Student: The target is a rhodanese-related sulfurtransferase from Flavobacteriales: MKSLSELINDPATHLIDVREPYEVDEVSVDGAENIPMGDVADELEKFKSMEGNIVVFCRSGGRSASVMQFLQQNGVENVTNGGGYADVQAHQK

The starting minibinder is: RPSEEIAEIRRVLAELRREYEDPNQAVFFLVVYISRNFDSPVSRKIARKIDELFDESPKYYEPVKEYLESL

The predicted pose of the binder on its target:
């Protein structure tokens, strides 16, 4: 089982910021793709096509916990809640 | 027509709450519904507040319901 730090620093890991674009414009996380929580259901096939681990995060982990639950219920099992963007940044080397 | 948008958002949350056993999933799908169906200053303000409530508590259905009713 990889630690969150190992996941975040693995170049094959998909880092997904589920915050709104205006939030990402203020503070962005290097290497993360922005898929706002409200779009996740429409992007389900995109998530299914991602090879490797997925780390979802938001401002503090609440939105990303719901996103993780939705994805797991729909067959996307390699998803980890990374918490807040600052937590993700603190792990990045 | 902010009052019409707010009334619809309230109605949709009630419908989603009946559909989903997990109240937090009802809120997740409310955010999806708002994203798909509205593009107004009022709906964006509501979506932002809902996002803040997600950040404040792991049980966000009741706070969201109370917020919507306060409008």
């Amino acid at each position: 089982m990889k630690s969150l730090s190992e996941l975040i620093n693995d170049p094959a890991t998909h880092l997904i910021d589920v915050r709104e674009p205006y939030e990402v414009d203020e503070v962005s996380v290097d290497g993360a793709e922005n898929i706002p929580m409200g779009d996740v259901a429409d992007e389900l096939e995109k998530f299914k096509s991602m090879e490797g681990n997925i780390v979802v995060f938001c401002r503090s982990g609440g939105r990303s916990a719901s996103v993780m639950q939705f994805l797991q219920q729909n067959g996307v099992e390699n998803v980890t809640n990374g918490g807040g963007y600052a937590d993700v940044q603190a792990h990045q080397k | 027509r902010p009052s019409e948008e707010i009334a619809e958002i309230r109605r949709v949350l009630a419908e989603l709450r009946r559909e989903y056993e997990d109240p937090n999933q009802a809120v997740f799908f409310l955010v999806v519904y708002i994203s798909r169906n509205f593009d107004s200053p009022v709906s964006r303000k509501i979506a932002r507040k809902i996002d803040e409530l997600f950040d404040e508590s792991p049980k966000y259905y009741e706070p969201v319901k109370e917020y919507l009713e306060s409008l």

Tutor: Every structure and binding outcome here comes from a prediction, not a measurement.

Student: Briefly, what does F28V do to binding?

Tutor: It greatly impairs predicted binding. In helix 2, the binder's Phe28 nestles against the target's Met37, Ser66, Val67 and Phe70, but with valine there is no reliable docking. Valine is probably too short to fill this largely hydrophobic patch.

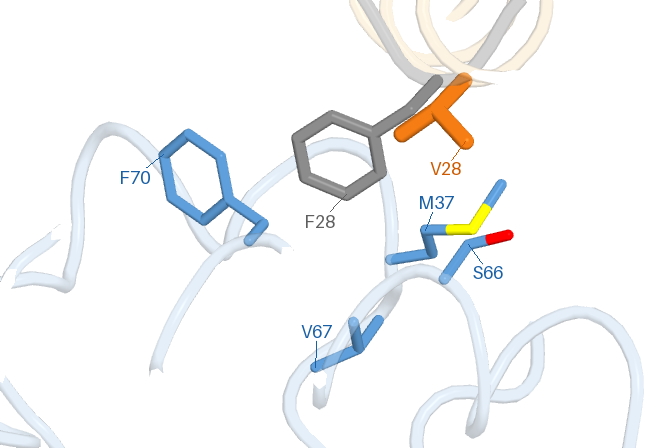
F28V beside target Met37, Ser66, Val67 and Phe70, with the old side chain gray, the new one orange and the target's residues blue. In every panel, a dashed line is a polar contact in that particular model; only those that persist from model to model count as bonds in the text.

Student: What is your best estimate of whether Q25M strengthens, weakens or preserves binding?

Tutor: It strengthens it, by this estimate. The binder's Gln25 rests against target Gln69, and methionine keeps that contact while also reaching target Phe70. A flexible, nonpolar side chain plausibly suits the aromatic ring better than an amide does. This variant becomes the current lead.

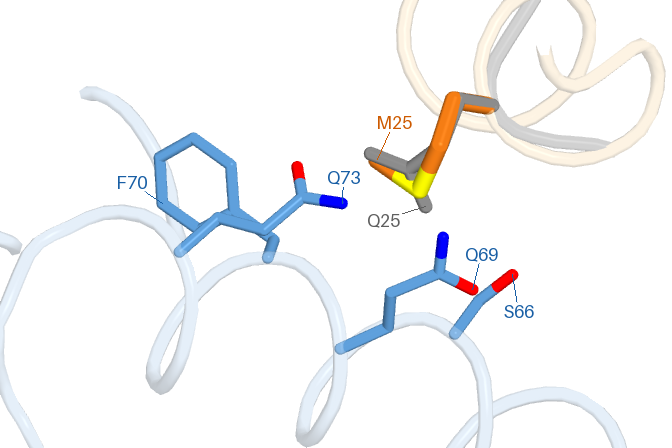
Q25M with target Ser66, Gln69, Phe70 and Gln73.

Student: How do K45A and R48E affect the thermodynamic favourability of binding?

Tutor: It is predicted to fall sharply. The binder's Lys45 has no steady partner, while its Arg48 leans on target Tyr22, and the variant finds no convincing fit. Glutamate may be unwelcome near the target's acidic Glu20 and Glu23, though neither replacement is tested alone.

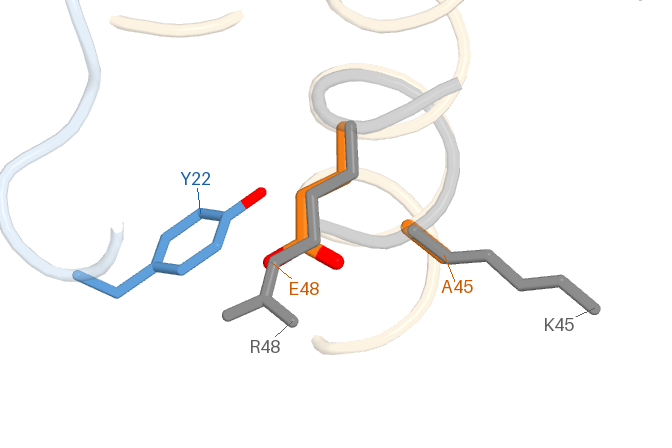
R48E and K45A with target Tyr22.

Student: What about F28W, F29V and R48W together?

Tutor: They severely impair modelled binding. In the current lead, binder Phe28 and Phe29 both touch target Phe70, and binder Arg48 meets target Tyr22. The variant cannot be placed confidently. The tryptophans may crowd the interface while valine removes packing, but their effects are entangled.

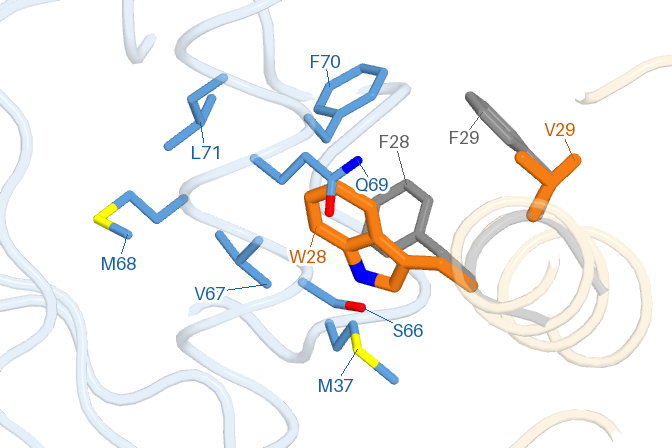
F28W and F29V laid onto the current lead's pose, near target Met37, Ser66, Val67 and Phe70.

Student: Would you expect F29V with R36L to strengthen, weaken or preserve binding?

Tutor: I would expect much weaker binding. The binder gives up both the Phe29 ring against target Phe70 and the Arg36 salt bridge to target Asp42, and no dependable complex emerges. Either loss could be responsible.

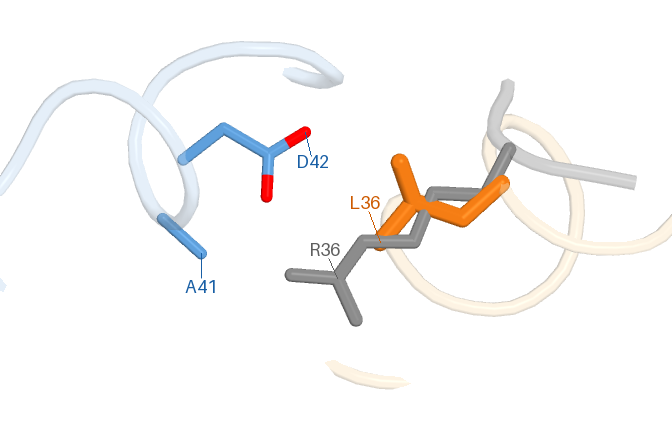
R36L with target Ala41 and Asp42.

Student: How does the favourability of binding respond to F28M?

Tutor: It drops steeply in the prediction. With methionine replacing the ring that lies against target Met37, Val67 and Phe70, the binder has no clear docking position. Since valine also fares badly, hydrophobicity alone seems insufficient, and phenylalanine's broad, flat shape probably matters.

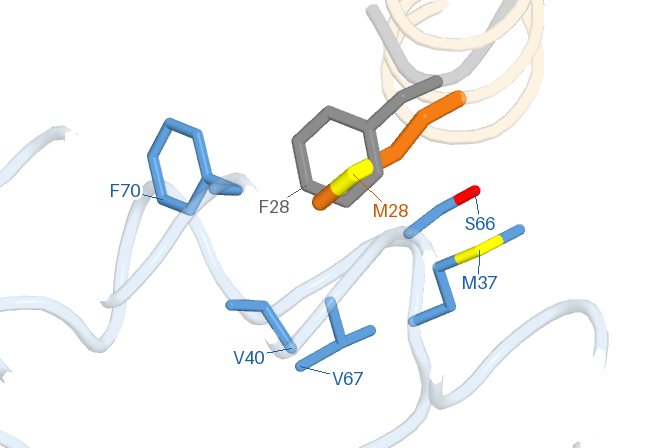
F28M among target Met37, Val40, Ser66, Val67 and Phe70.

Student: In short, what does S35T do to binding?

Tutor: It has essentially no predicted effect, so the current lead stays. The binder's Ser35 touches target Gly38 and hydrogen-bonds to target Asp39. Threonine keeps only the glycine contact, suggesting that the hydrogen bond is dispensable or that the added methyl offsets its loss.

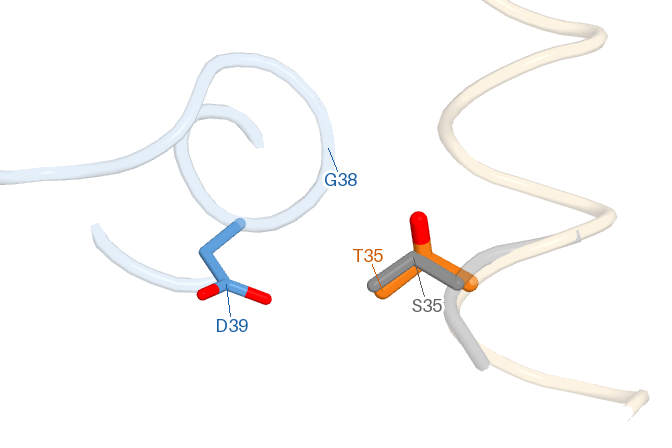
S35T with target Gly38 and Asp39.

Student: What is your estimate for M25H, D51V and F54W?

Tutor: They weaken binding greatly, by this estimate. Binder Met25 lies against target Gln69 and Phe70. In helix 3, binder Asp51 forms a salt bridge with target Arg63, and binder Phe54 covers target Met37, Gly62 and Arg63. Changing all three leaves no trustworthy arrangement, and no single replacement can be blamed.

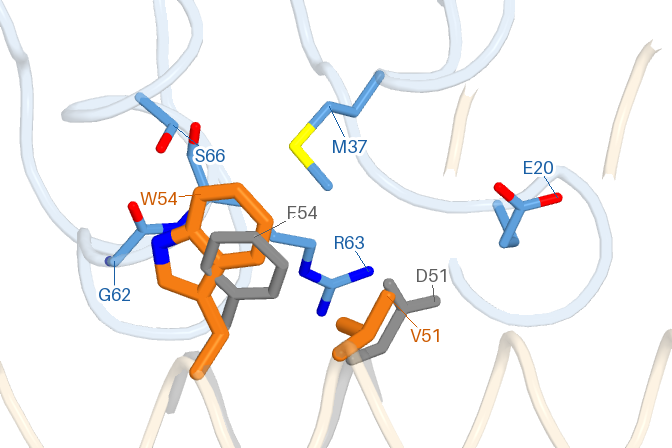
F54W and D51V laid onto the current lead's pose, near target Glu20, Met37, Gly62 and Arg63.

Student: Does D51R make binding more or less favourable?

Tutor: Less favourable, as computed. The binder's Asp51 sits near the like charges of target Glu20 and Glu23, but pairs with target Arg63. Arginine reaches Glu20, yet puts a positive charge against Arg63, and binder Arg48 loses touch with target Tyr22. Reversing the charge seems to trade one repulsion for another.

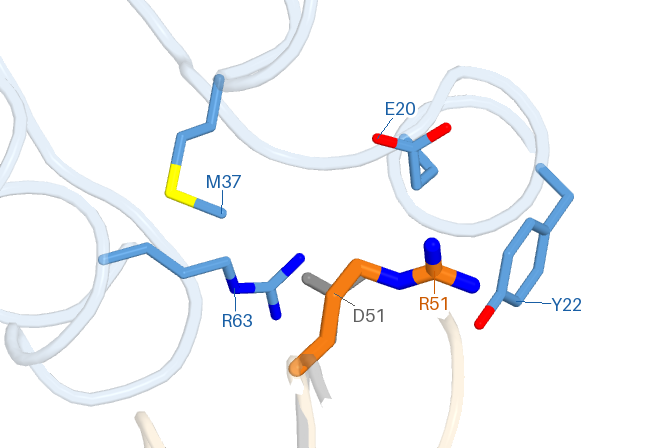
D51R with target Glu20, Tyr22, Met37 and Arg63.

Student: What do M25Y and S35Q do to binding?

Tutor: They impair it badly in the prediction. Binder Met25 fits against target Gln69 and Phe70, and binder Ser35 lies close to target Gly38. With both enlarged, the docking becomes uncertain. Crowding at either site is a possible cause.

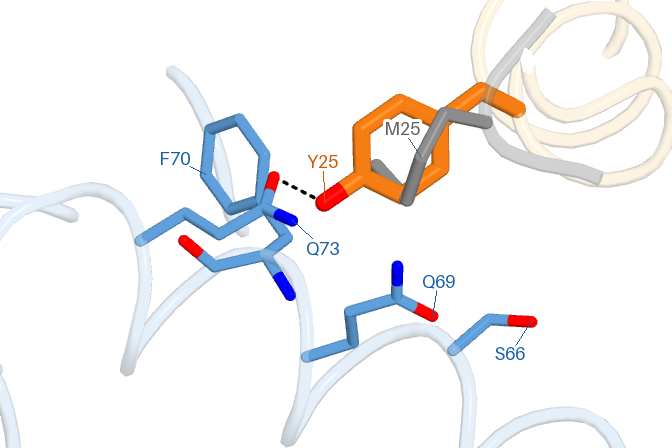
M25Y with target Ser66, Gln69, Phe70 and Gln73.

Student: Would R48V strengthen, weaken or preserve binding?

Tutor: It weakens it, by this estimate. Both arginine and valine at binder position 48 touch target Tyr22, so the contacts alone do not explain the decline. Arginine's length or positive charge may help beside this acidic stretch of the target.

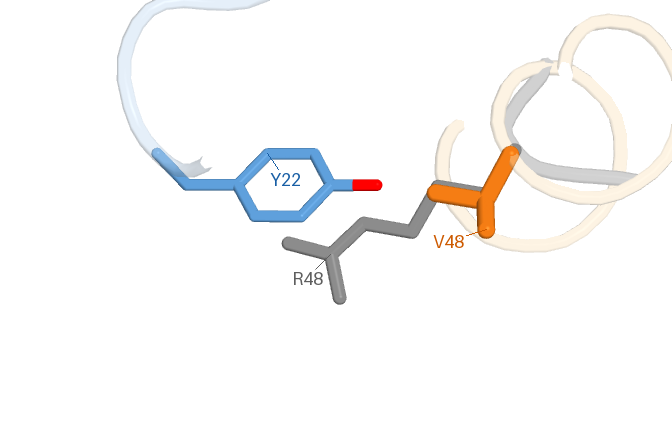
R48V with target Tyr22.

Student: How is favourability affected by S35Y, R36E and R48L?

Tutor: Its predicted value goes far down, and no credible bound structure remains. The binder gets a bulky ring where Ser35 meets target Gly38, a negative charge where Arg36 pairs with target Asp42, and leucine where Arg48 meets target Tyr22. Crowding and repulsion are plausible, but cannot be separated here.

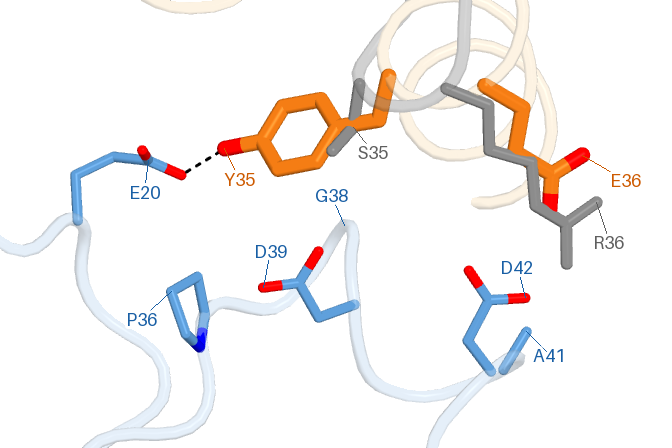
S35Y and R36E near target Gly38, Asp39, Ala41 and Asp42.

Student: Briefly, D51E and binding?

Tutor: It impairs predicted binding. Like the binder's Asp51, glutamate forms the salt bridge with target Arg63 and sits near target Glu20 and Glu23, but it also presses against Glu20. Its extra length probably brings the negative charges too close together.

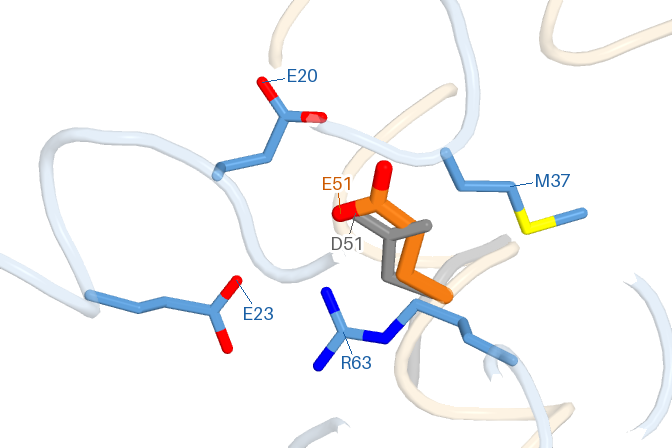
D51E with target Glu20, Glu23, Met37 and Arg63.

Student: Could you estimate the effect of F29Y with D51N?

Tutor: They strengthen binding, by this estimate, and this variant becomes the current lead. Binder Tyr29 retains the aromatic contact with target Phe70. Binder Asn51 still touches target Arg63, giving up the salt bridge but also the like-charge encounter with target Glu20 and Glu23. Binder Arg48 gains a hydrogen bond to target Tyr22 as well. A short, neutral, polar residue may suit this patch of mixed charges, although either replacement could supply the gain.

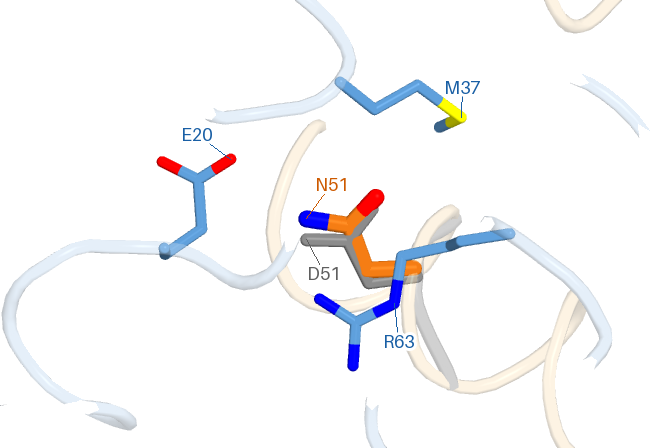
D51N with target Glu20, Met37 and Arg63.

Student: What happens to favourability with S35T and A47K?

Tutor: It goes up in the prediction, and both join the current lead. Binder Thr35 stays on target Gly38 without serine's hydrogen bond to target Asp39. Binder Lys47 just grazes target Glu20, where alanine has no steady contact, and binder Arg48 loses its hydrogen bond to target Tyr22. S35T alone is neutral in the earlier lead, which points tentatively to attraction between the lysine and the glutamate.

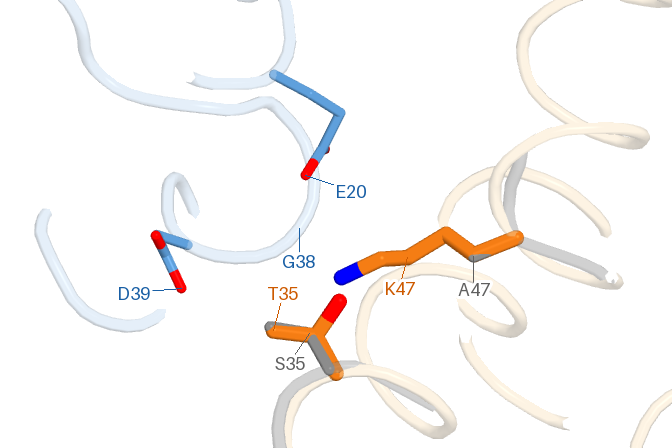
S35T and A47K with target Glu20, Gly38 and Asp39.

Student: What do S57Q, K59G and Y60V do to binding?

Tutor: They improve modelled binding, so the current lead takes all three. The binder's loop positions 57 and 59 have no lasting target contact before or after. Replacing its Tyr60 in helix 4 removes a hydrogen bond to target Ser66, and binder Asp55 loses one to target Ser60. These contacts do not account for the improvement.

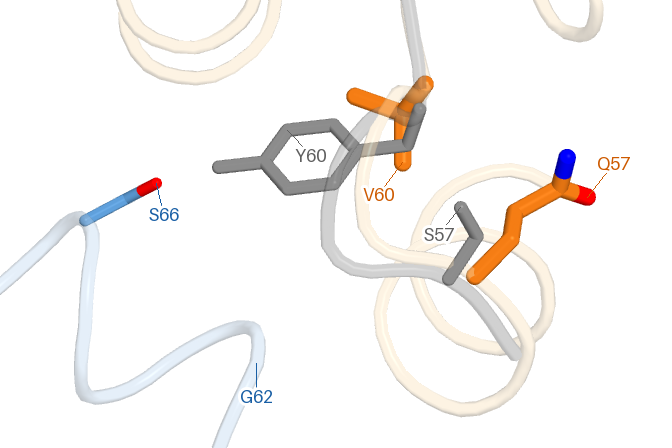
Y60V and S57Q with target Gly62 and Ser66.

Student: Would V31M with V32H strengthen, weaken or preserve binding?

Tutor: They roughly preserve it, by this estimate, and are not carried forward. Binder position 31 touches target Met37 either way. Binder His32 keeps valine's contact with target Ala41 but leaves target Gly38 and hydrogen-bonds to target Asp42. Binder Phe28 also reaches target Val40, and binder Asn51 hydrogen-bonds to target Glu20. Added contacts need not pay off, perhaps because polar groups must shed water to make them.

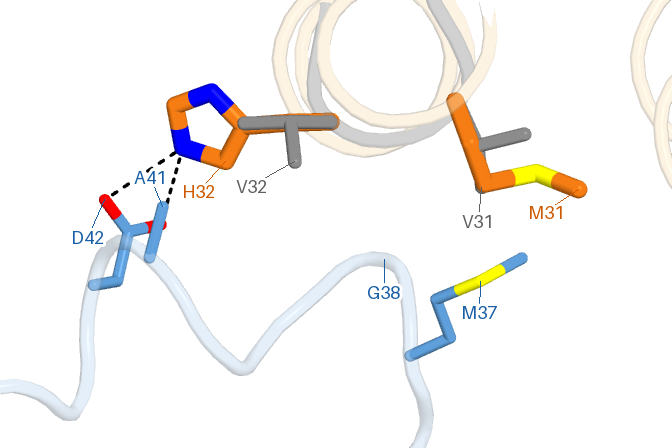
V32H and V31M with target Met37, Gly38, Ala41 and Asp42.

Student: How do S3E and I9M affect the favourability of binding?

Tutor: It is predicted to stay about the same, so the current lead is unchanged. Both positions lie in the binder's helix 1, and neither engages the target steadily before or after replacement.

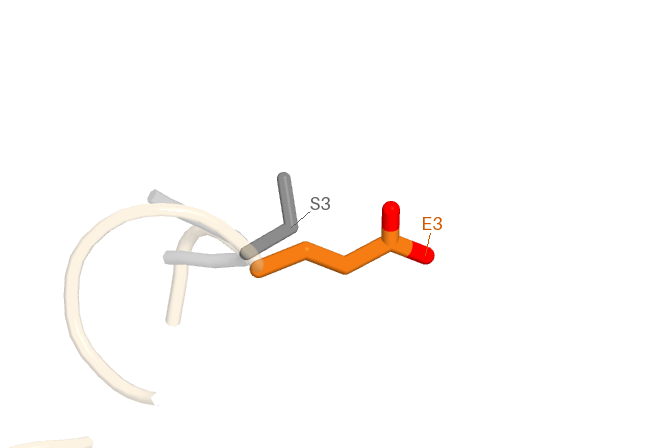
S3E, with no target residue close enough to be drawn.

Student: Which design is best overall?

Tutor: The one carrying Q25M, F29Y, S35T, A47K, D51N, S57Q, K59G and Y60V. Its predicted binding is far better than the starting design's, and its interface is modelled with confidence. Its sequence is: RPSEEIAEIRRVLAELRREYEDPNMAVFYLVVYITRNFDSPVSRKIKRKINELFDEQPGVYEPVKEYLESL

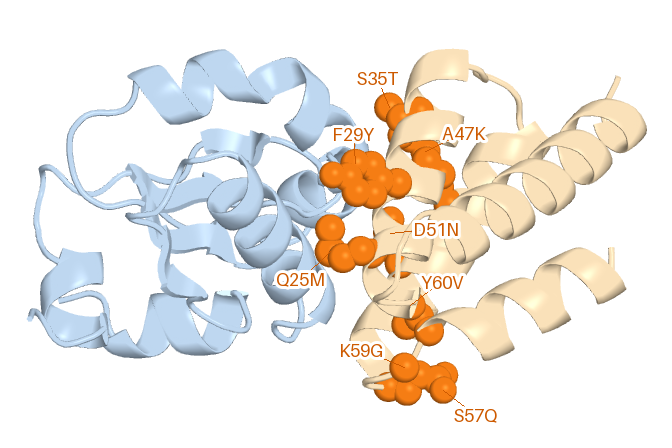
The whole final complex, with the target pale blue, the binder pale orange and side chains that differ from the start as orange spheres.

Student: What does this target want from a binder?

Tutor: The predictions favor a hydrophobic face on the binder's helix 2, centred on Phe28 against target Met37, Val67 and Phe70. Methionine at binder position 25 and an aromatic ring at 29 flank target Phe70. Valines suffice at binder positions 31 and 32, and a small serine or threonine at 35 suits target Gly38. At the edges, binder Asp22 hydrogen-bonds to target Gln69, and binder Arg36 pairs with target Asp42.

On helix 3, the favored binder keeps Phe54 against target Met37 and Gly62, and Asp55 paired with target Arg63. It has neutral asparagine at 51, lysine at 47 and arginine at 48, although the last two make no steady contact in the final complex.

The predictions argue against valine or methionine at binder position 28, long charged residues at 51 and valine at 48. Bulky residues at 35, valine at 29 and the loss of Arg36 also look risky, though that evidence comes only from combined replacements.